The target was a bacterial Activator of Hsp90 ATPase homologue 1/2-like C-terminal domain-containing protein.

Target sequence: MDISKTYDLPFAASVVFAAWVSPRSVISPATRIEVDPRPGGKMRVFVDHPGGTDSTNGNFLEFVTNERLRYTWEWNNDGEETEITVDFGKTDIGTRIILTHIGFQKDTSRDMHDAGWDSYVAGLTELLQSSED

Starting nanobody, numbered sequentially along the chain: EVQLVESGGGLVQPGGSLRLSCAASGSIDDNGAMAWYRQAPGKGRELVAGILSNGRTIYADSVKGRFTISRDNAKNTLYLQMNSLRPEDTAVYYCAFAYGEFVSDTSFVYWGQGTLVTVSS

Predicted starting complex, target first:
């Protein structure tokens, strides 16, 4: 059960990569980001809400600046540890992201994450467009 | 605080149809997502269908083409139209709500009490 997605963003690969691993890139529904942007470093996303806090646990398995990330991803220590790979390719107009996300135990978990990736990339695009001011 | 009350369950023959309703009261975030889960005897709770804050719908493979989730924001009501029902659809069906955009089952913080659907000849 896998996700495979391609996105074309009109920003340099270095800009997209930096935003992807920045704790300042807080994109809804996330409310806080903790990231140690290096091989073996932690990657955690937090969603605070009136009912409590949801959070991820994960570590970078591959960290190739401006080119590739591979990291683990598990919500709320629920036992579904998944793995994300992101390739950042240069294009004439910016960056092509090739994203895979593997290890889902449930089809519905995969489909929720699939929709979540579209929302994340849309939010990232808006954040980067605002930063060009 | 959100309260969720399901209705519309009952006994139905295989091949039949039911429409479940979930009335939500209290303060609902317009950006919230809602879903239907079910739990059959001796099994874990599983997602049946979800409707995200942006209107995108998600269905379990076992119900695709047979079930339709919809939401009436004016009435604060979530629906599940269940067609071509089969004995394996027998379960307690629960309505659930999550704040904002969510990415996993654990994001749902409010749950209803459940409504029983029995599909039996």
């Amino acid at each position: 059960m896998d996700i495979s997605k391609t996105y074309d963003l009109p920003f340099a690969a270095s800009v997209v990569f930096a935003a992807w691993v920045s704790p300042r890139s807080v994109i809804s529904p996330a409310t806080r980001i903790e990231v140690d942007p290096r091989p073996g470093g932690k990657m955690r996303v937090f969603v605070d809400h009136p009912g409590g806090t949801d959070s991820t646990n994960g570590n970078f398995l591959e960290f190739v600046t401006n080119e590739r990330l591979r990291y683990t991803w598990e919500w709320n220590n629920d036992g579904e540890e998944t793995e994300i790979t992101v390739d950042f390719g240069k294009t004439d107009i910016g960056t092509r992201i090739i994203l895979t996300h593997i290890g889902f135990q449930k089809d519905t978990s995969r489909d929720m994450h699939d929709a979540g990736w579209d929302s994340y990339v849309a939010g990232l695009t808006e954040l980067l467009q605002s930063s060009e001011d | 605080e959100v309260q969720l009350v399901e209705s519309g369950g009952g006994l139905v023959q295989p091949g039949g149809s039911l429409r479940l309703s979930c009335a939500a009261s209290g303060s609902i975030d317009d950006n919230g997502a809602m879903a239907w889960y079910r739990q059959a005897p001796g099994k874990g709770r599983e997602l049946v269908a979800g409707i995200l804050s942006n209107g995108r719908t998600i269905y379990a493979d076992s119900v695709k083409g047979r079930f339709t989730i919809s939401r009436d924001n004016a009435k604060n009501t979530l629906y599940l139209q269940m067609n071509s029902l089969r004995p394996e659809d027998t379960a307690v069906y629960y309505c659930a709500f999550a704040y904002g955009e969510f990415v996993s089952d654990t994001s749902f913080v409010y749950w209803g009490q459940g409504t029983l659907v029995t599909v039996s000849s």

Every structure and binding outcome described here was predicted by computation, and none was measured.

The double mutant Leu52→Arg/Asp105→Glu was less likely to bind than the starting design, by the model. In CDR2, Leu52 had rested against target Ala115, while Asp105 in CDR3 had formed a salt bridge with target Lys106. The mutant could not be placed reliably; either burying a charge or lengthening the salt-bridging side chain may have been costly.

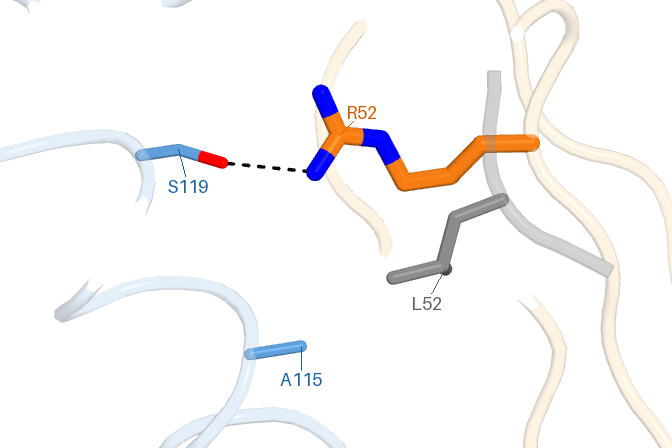
Leu52→Arg near target Ala115 and Ser119, with the old side chain gray, the new one orange and target residues blue. Only one of the repeated predictions is pictured each time, with dashes for its possible hydrogen bonds; the text goes by what most predictions agree on, which may be fewer bonds.

Tyr99→Met/Val109→Leu was computed to be unfavorable. Both CDR3 residues had lain against one stretch of the target, Tyr99 on His49 and Pro50, and Val109 on His49 and Gly51. No dependable pose emerged, so the loss of a flat ring and crowding by the larger leucine both remained possible causes.

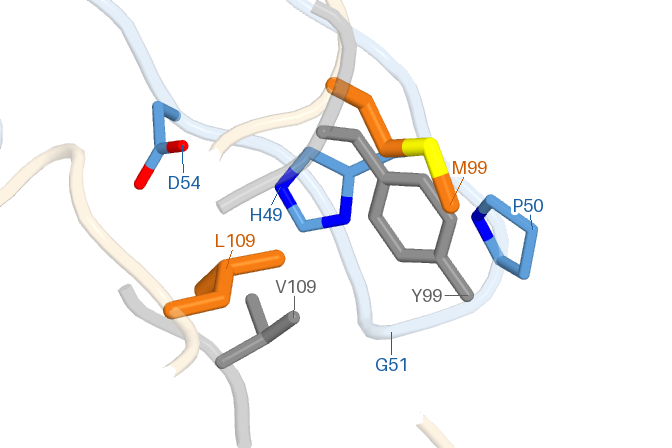
Tyr99→Met/Val109→Leu beside target His49, Pro50, Gly51 and Asp54.

With Tyr99→Arg alone, the nanobody was predicted to bind more weakly, and its position on the target became uncertain. An aromatic ring offers a broad face to histidine and proline, which a flexible, charged arginine probably could not reproduce against target His49 and Pro50.

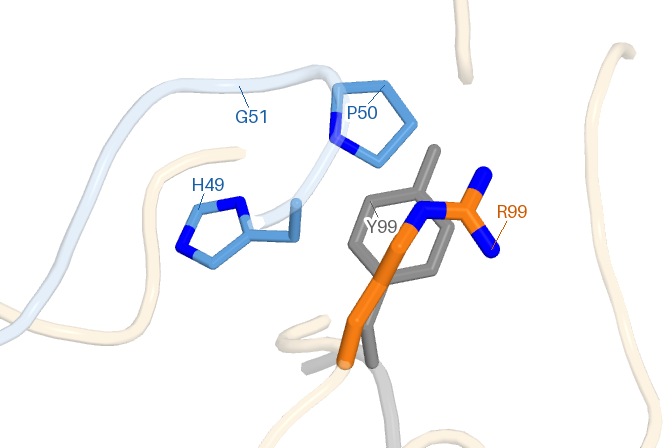
Tyr99→Arg with target His49, Pro50 and Gly51.

Thr106→Val was computed to be roughly neutral and was not kept. Threonine had touched and hydrogen-bonded to target Asn76, whereas valine, similar in shape but lacking the hydroxyl, lay against target Met112. Binder Phe102 lost its contact with that methionine, and binder Val103 left target Trp75, suggesting that gains and losses had cancelled.

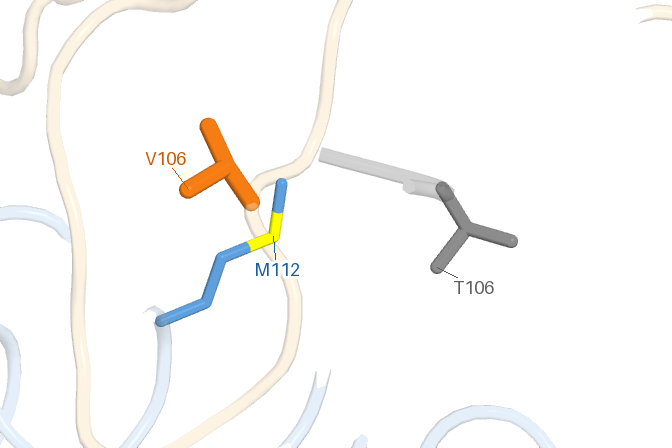
Thr106→Val near target Met112, with the old binder superimposed on the new pose.

Tyr99→Ile made binding less likely, by the model, and gave no reliable pose. Isoleucine is nonpolar but branched and shorter than tyrosine, so hydrophobicity alone seemed insufficient to replace the ring against target His49 and Pro50.

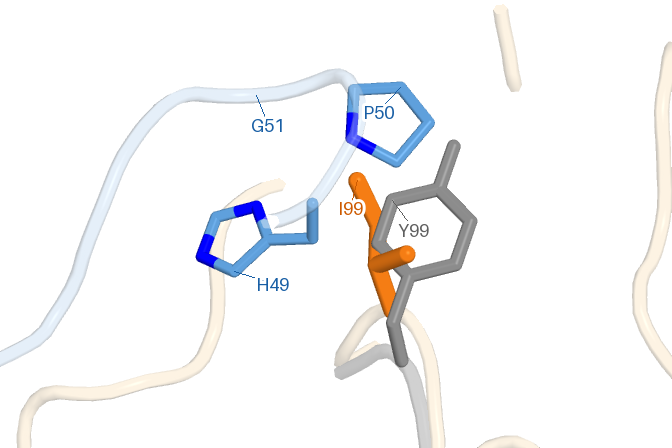
Tyr99→Ile overlaid on the earlier design's pose, beside target His49, Pro50 and Gly51.

The Ser107→Asp mutant was predicted to bind more weakly. This CDR3 serine had only grazed target Asp54. Although the new contacts could not be determined, a second carboxylate so near that aspartate would plausibly have been repelled.

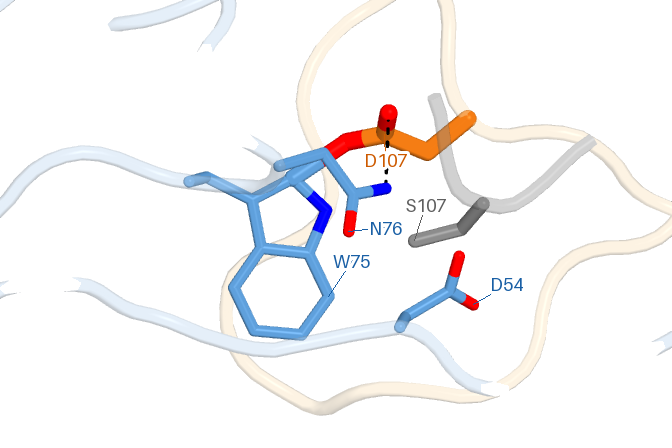
Ser107→Asp with target Asp54, Trp75 and Asn76.

Arg56→Val/Tyr99→Ile was computed to be unfavorable, with no settled pose. Arg56 in CDR2 had formed salt bridges with Asp114 and Asp118 on a target helix and leaned on its Ala115, despite the positive target Lys5 nearby. Valine could supply neither bridge, but its own cost was unclear because Tyr99→Ile had already been unfavorable alone.

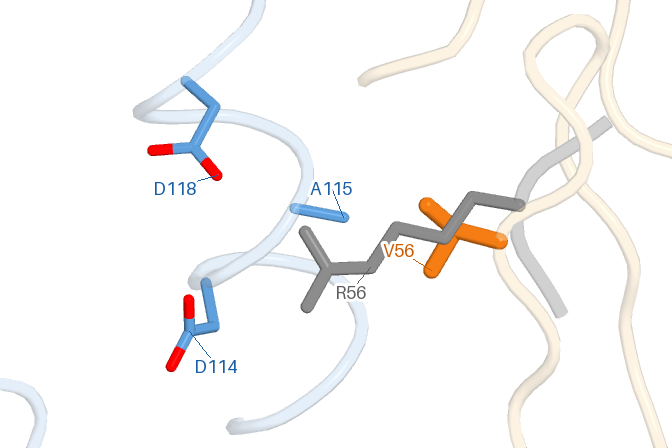
Arg56→Val opposite target Asp114, Ala115 and Asp118.

Ser107→Tyr left the nanobody less likely to bind, by the model, and the starting sequence remained the best design so far. The mutant's placement was uncertain, but a tyrosine ring may have been too large for the space that serine occupied beside target Asp54.

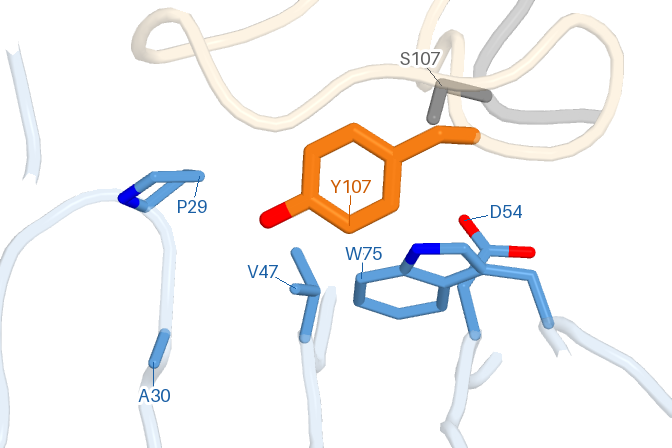
Ser107→Tyr among target Pro29, Ala30, Val47, Asp54 and Trp75.

Val103→Met was predicted to bind more tightly and became the best design so far. Valine had sat against target Trp75, while the longer, more flexible methionine only brushed target Met112. These contacts did not explain the gain.

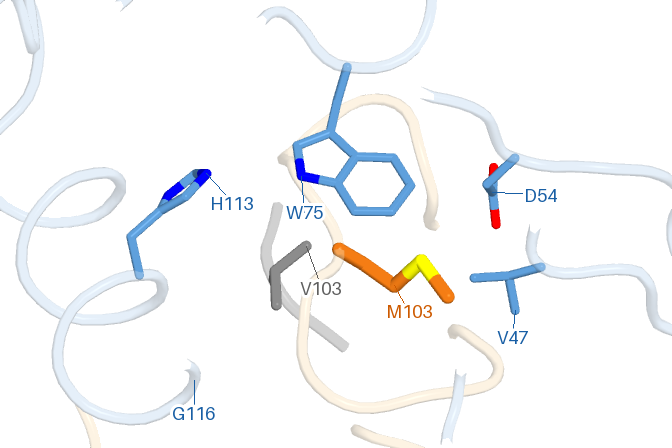
Val103→Met with target Val47, Asp54, Trp75, His113 and Gly116.

On that background, Phe102→Tyr/Ser107→Thr was computed to be favorable, and both mutations were carried forward. Phe102 had by then no consistent target contact, and Tyr102 lightly touched target Val47. Ser107 had skimmed target Asp54 and Asn76, whereas Thr107 fitted against target Asp54 and Trp75. Threonine's extra methyl group may have added packing without the charge of aspartate or the bulk of tyrosine, although neither mutation was tested separately.

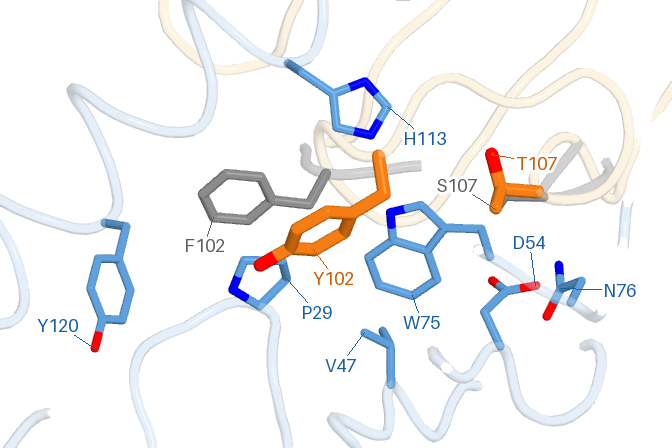
Phe102→Tyr/Ser107→Thr amid target residues including Pro29, Val47, Asp54, Trp75 and Asn76.

Leu52→Asp/Val109→Ile was far less likely to bind than the best design so far, by the model. Leu52 had made glancing contact with target Met112 and Ala115, and Val109 had rested on target His49. No trustworthy pose resulted. A carboxylate may have been poorly suited to that nonpolar patch on an acidic helix, or isoleucine may have crowded the histidine.

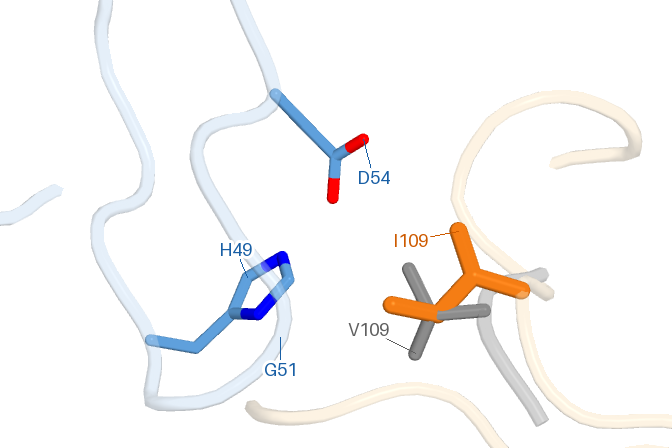
Val109→Ile beside target His49, Gly51 and Asp54.

For Tyr99→Leu, much weaker binding was predicted. The tyrosine had still covered target His49 and Pro50, and the mutant could not be positioned with confidence. As with isoleucine, an aliphatic side chain appeared to be a poor substitute for the flat phenol ring.

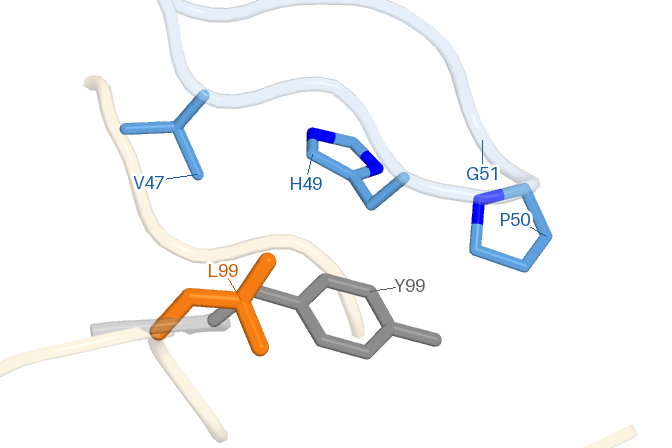
Tyr99→Leu with target Val47, His49, Pro50 and Gly51.

Tyr99→Trp/Tyr102→Phe was computed to be strongly unfavorable. Trp99 preserved the packing on target His49 and Pro50, and Phe102 met target Trp75 in place of tyrosine's light contact with target Val47. The contacts thus offered no clear explanation. Each mutation removed a tyrosine hydroxyl and one also enlarged the ring, but these effects could not be separated.

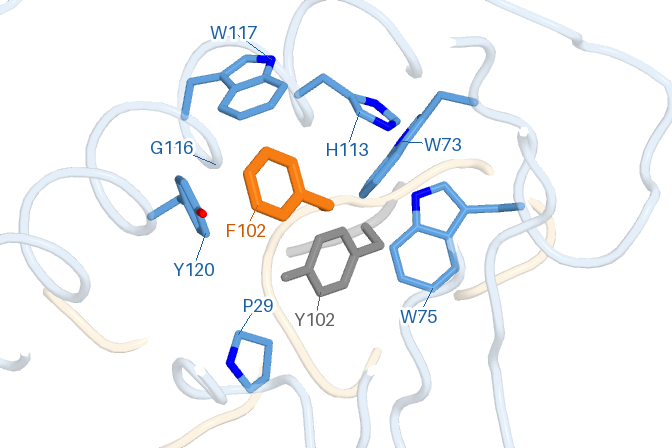
Tyr102→Phe amid target residues including Pro29, Trp75, His113 and Tyr120.

The Tyr99→Arg/Tyr110→Gln mutant was predicted to bind much more weakly and had no well-defined pose. It removed two rings from one region: Tyr99 had lain on target His49 and Pro50, and Tyr110 had just reached target Pro50 and Gly51. Since Tyr99→Arg had been unfavorable alone, the importance of Tyr110 remained unknown.

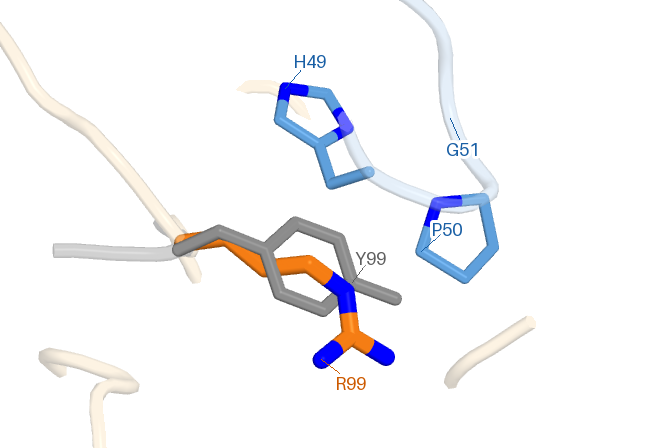
Tyr99→Arg superimposed on the earlier design's pose, near target His49, Pro50 and Gly51.

Glu101→Phe/Ser104→Thr made the nanobody more likely to bind, by the model, and both mutations were retained. Glu101 had scarcely engaged target Pro29 and Ser119, but Phe101 spanned the target's loop residues Ser28 and Pro29 and its helix residues Gly116, Ser119 and Tyr120. A surface of proline, glycine and tyrosine plausibly suited a ring better than a carboxylate.

Thr104 stayed against target Trp75 but lost serine's hydrogen bond to target Asp78, which now bonded to binder Thr106. Binder Leu52 and Tyr102 also gained packing on target Ala115 and Val45, respectively. The benefit could not be assigned to either mutation alone.

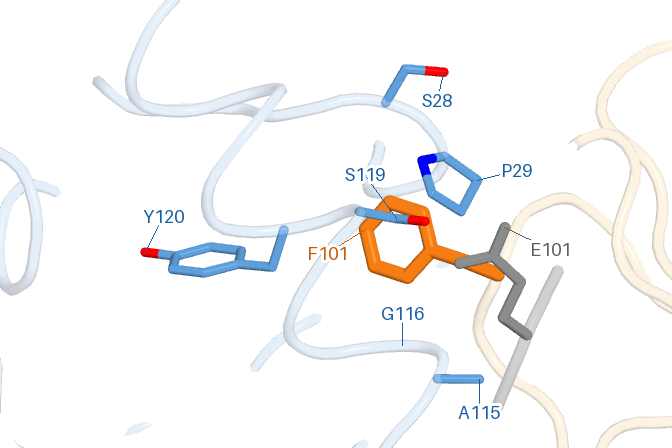
Glu101→Phe with target Ser28, Pro29, Ala115, Gly116, Ser119 and Tyr120.

Thr57→Ala was computed to be favorable and joined the best design so far. Neither side chain made a consistent target contact, leaving the result unexplained. An indirect effect was possible, since this CDR2 position lay between binder Arg56 and Ile58, both of which met the target helix.

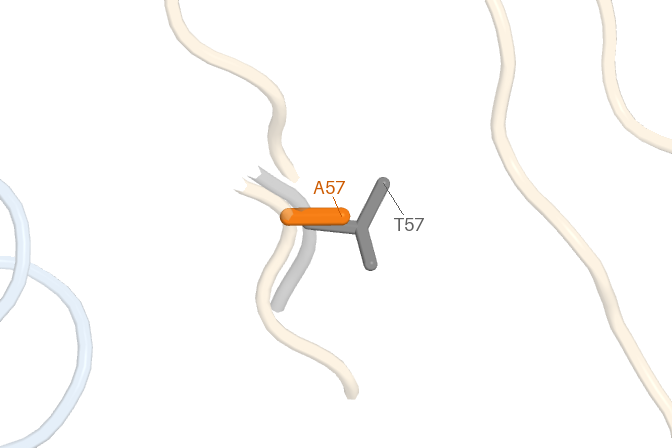
Thr57→Ala, with no target residue near enough to be drawn.

With Phe101→Trp/Thr104→Ser, binding was predicted to be much weaker. Trp101 kept phenylalanine's packing partners and hydrogen-bonded to the backbone of target Ser28. Binder Asn31 also gained a hydrogen bond to Ser28, and binder Tyr102 left target Val45 to touch and hydrogen-bond to target Asp54. Ser104 gave up threonine's packing on target Trp75 and His113 and replaced binder Thr106 as the partner of target Asp78. The new polar contacts, which compete with water, may not have repaid the lost packing, though either mutation could have been responsible.

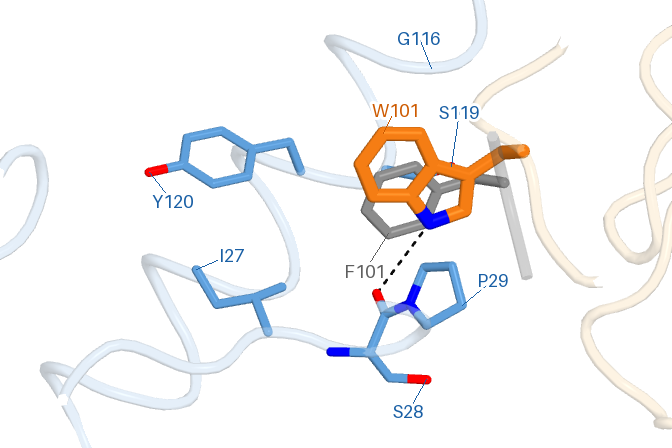
Phe101→Trp among target Ile27, Ser28, Pro29, Gly116, Ser119 and Tyr120.

Thr107→Pro was far less likely to bind, by the model. Threonine had fitted against target Asp54 and Trp75, whereas proline held no steady contact and the nanobody shifted. Binder Met103 gained a backbone hydrogen bond to target His113, but binder Thr106 lost its hydrogen bonds to target Asn76 and Asp78, and binder Arg56 lost its salt bridge to target Asp118. Proline restricts the backbone and lacks an amide hydrogen, so it probably reshaped CDR3.

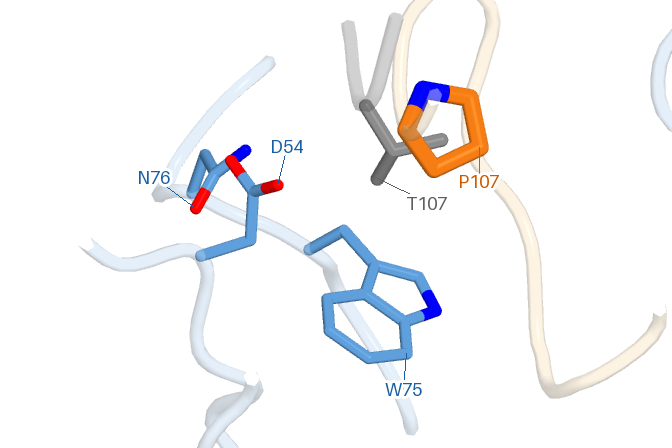
Thr107→Pro beside target Asp54, Trp75 and Asn76.

The best design overall carried Thr57→Ala/Glu101→Phe/Phe102→Tyr/Val103→Met/Ser104→Thr/Ser107→Thr. It was predicted to bind much more tightly than the starting nanobody, with a confidently modelled interface.

Final sequence: EVQLVESGGGLVQPGGSLRLSCAASGSIDDNGAMAWYRQAPGKGRELVAGILSNGRAIYADSVKGRFTISRDNAKNTLYLQMNSLRPEDTAVYYCAFAYGFYMTDTTFVYWGQGTLVTVSS

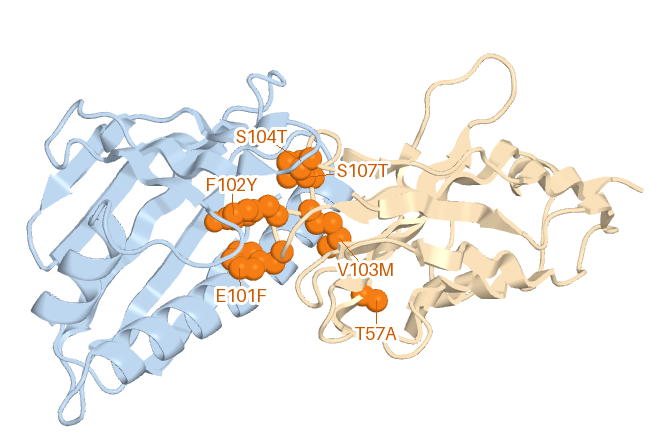
The final complex, with the target pale blue, the binder pale orange and the side chains that differ from the start as orange spheres.

Taken together, the predictions favored a CDR3 that presented aromatic and nonpolar side chains to this target. Binder Tyr99 lay on target His49, Phe101 on target Pro29, Gly116, Ser119 and Tyr120, and Tyr102 on target Pro29, Val45, Val47 and Trp75. Binder Met103 met target Met112, and Val109 met target His49 and Gly51. Small side chains able both to pack and to hydrogen-bond suited the more polar surface nearby: Thr104 against target Trp75 and His113, Thr107 against target Asp54 and Trp75, and Thr106 bonded to target Asn76 and Asp78.

The favored design also kept its original nonpolar contacts with the target helix, through binder Leu47, Leu52 and Ile58, and its salt bridges from Arg56 to target Asp114 and Asp118 and from Asp105 to target Lys106. None of these positions was tested alone.

The predictions disfavored every mutant that replaced binder Tyr99, as well as aspartate, tyrosine or proline at binder position 107. With less certainty, because they appeared only in double mutants, they also disfavored a charge at 52, a larger side chain at 109, and tryptophan at 101 combined with serine at 104. Closely fitted packing appeared to matter more than additional hydrogen bonds gained at its expense.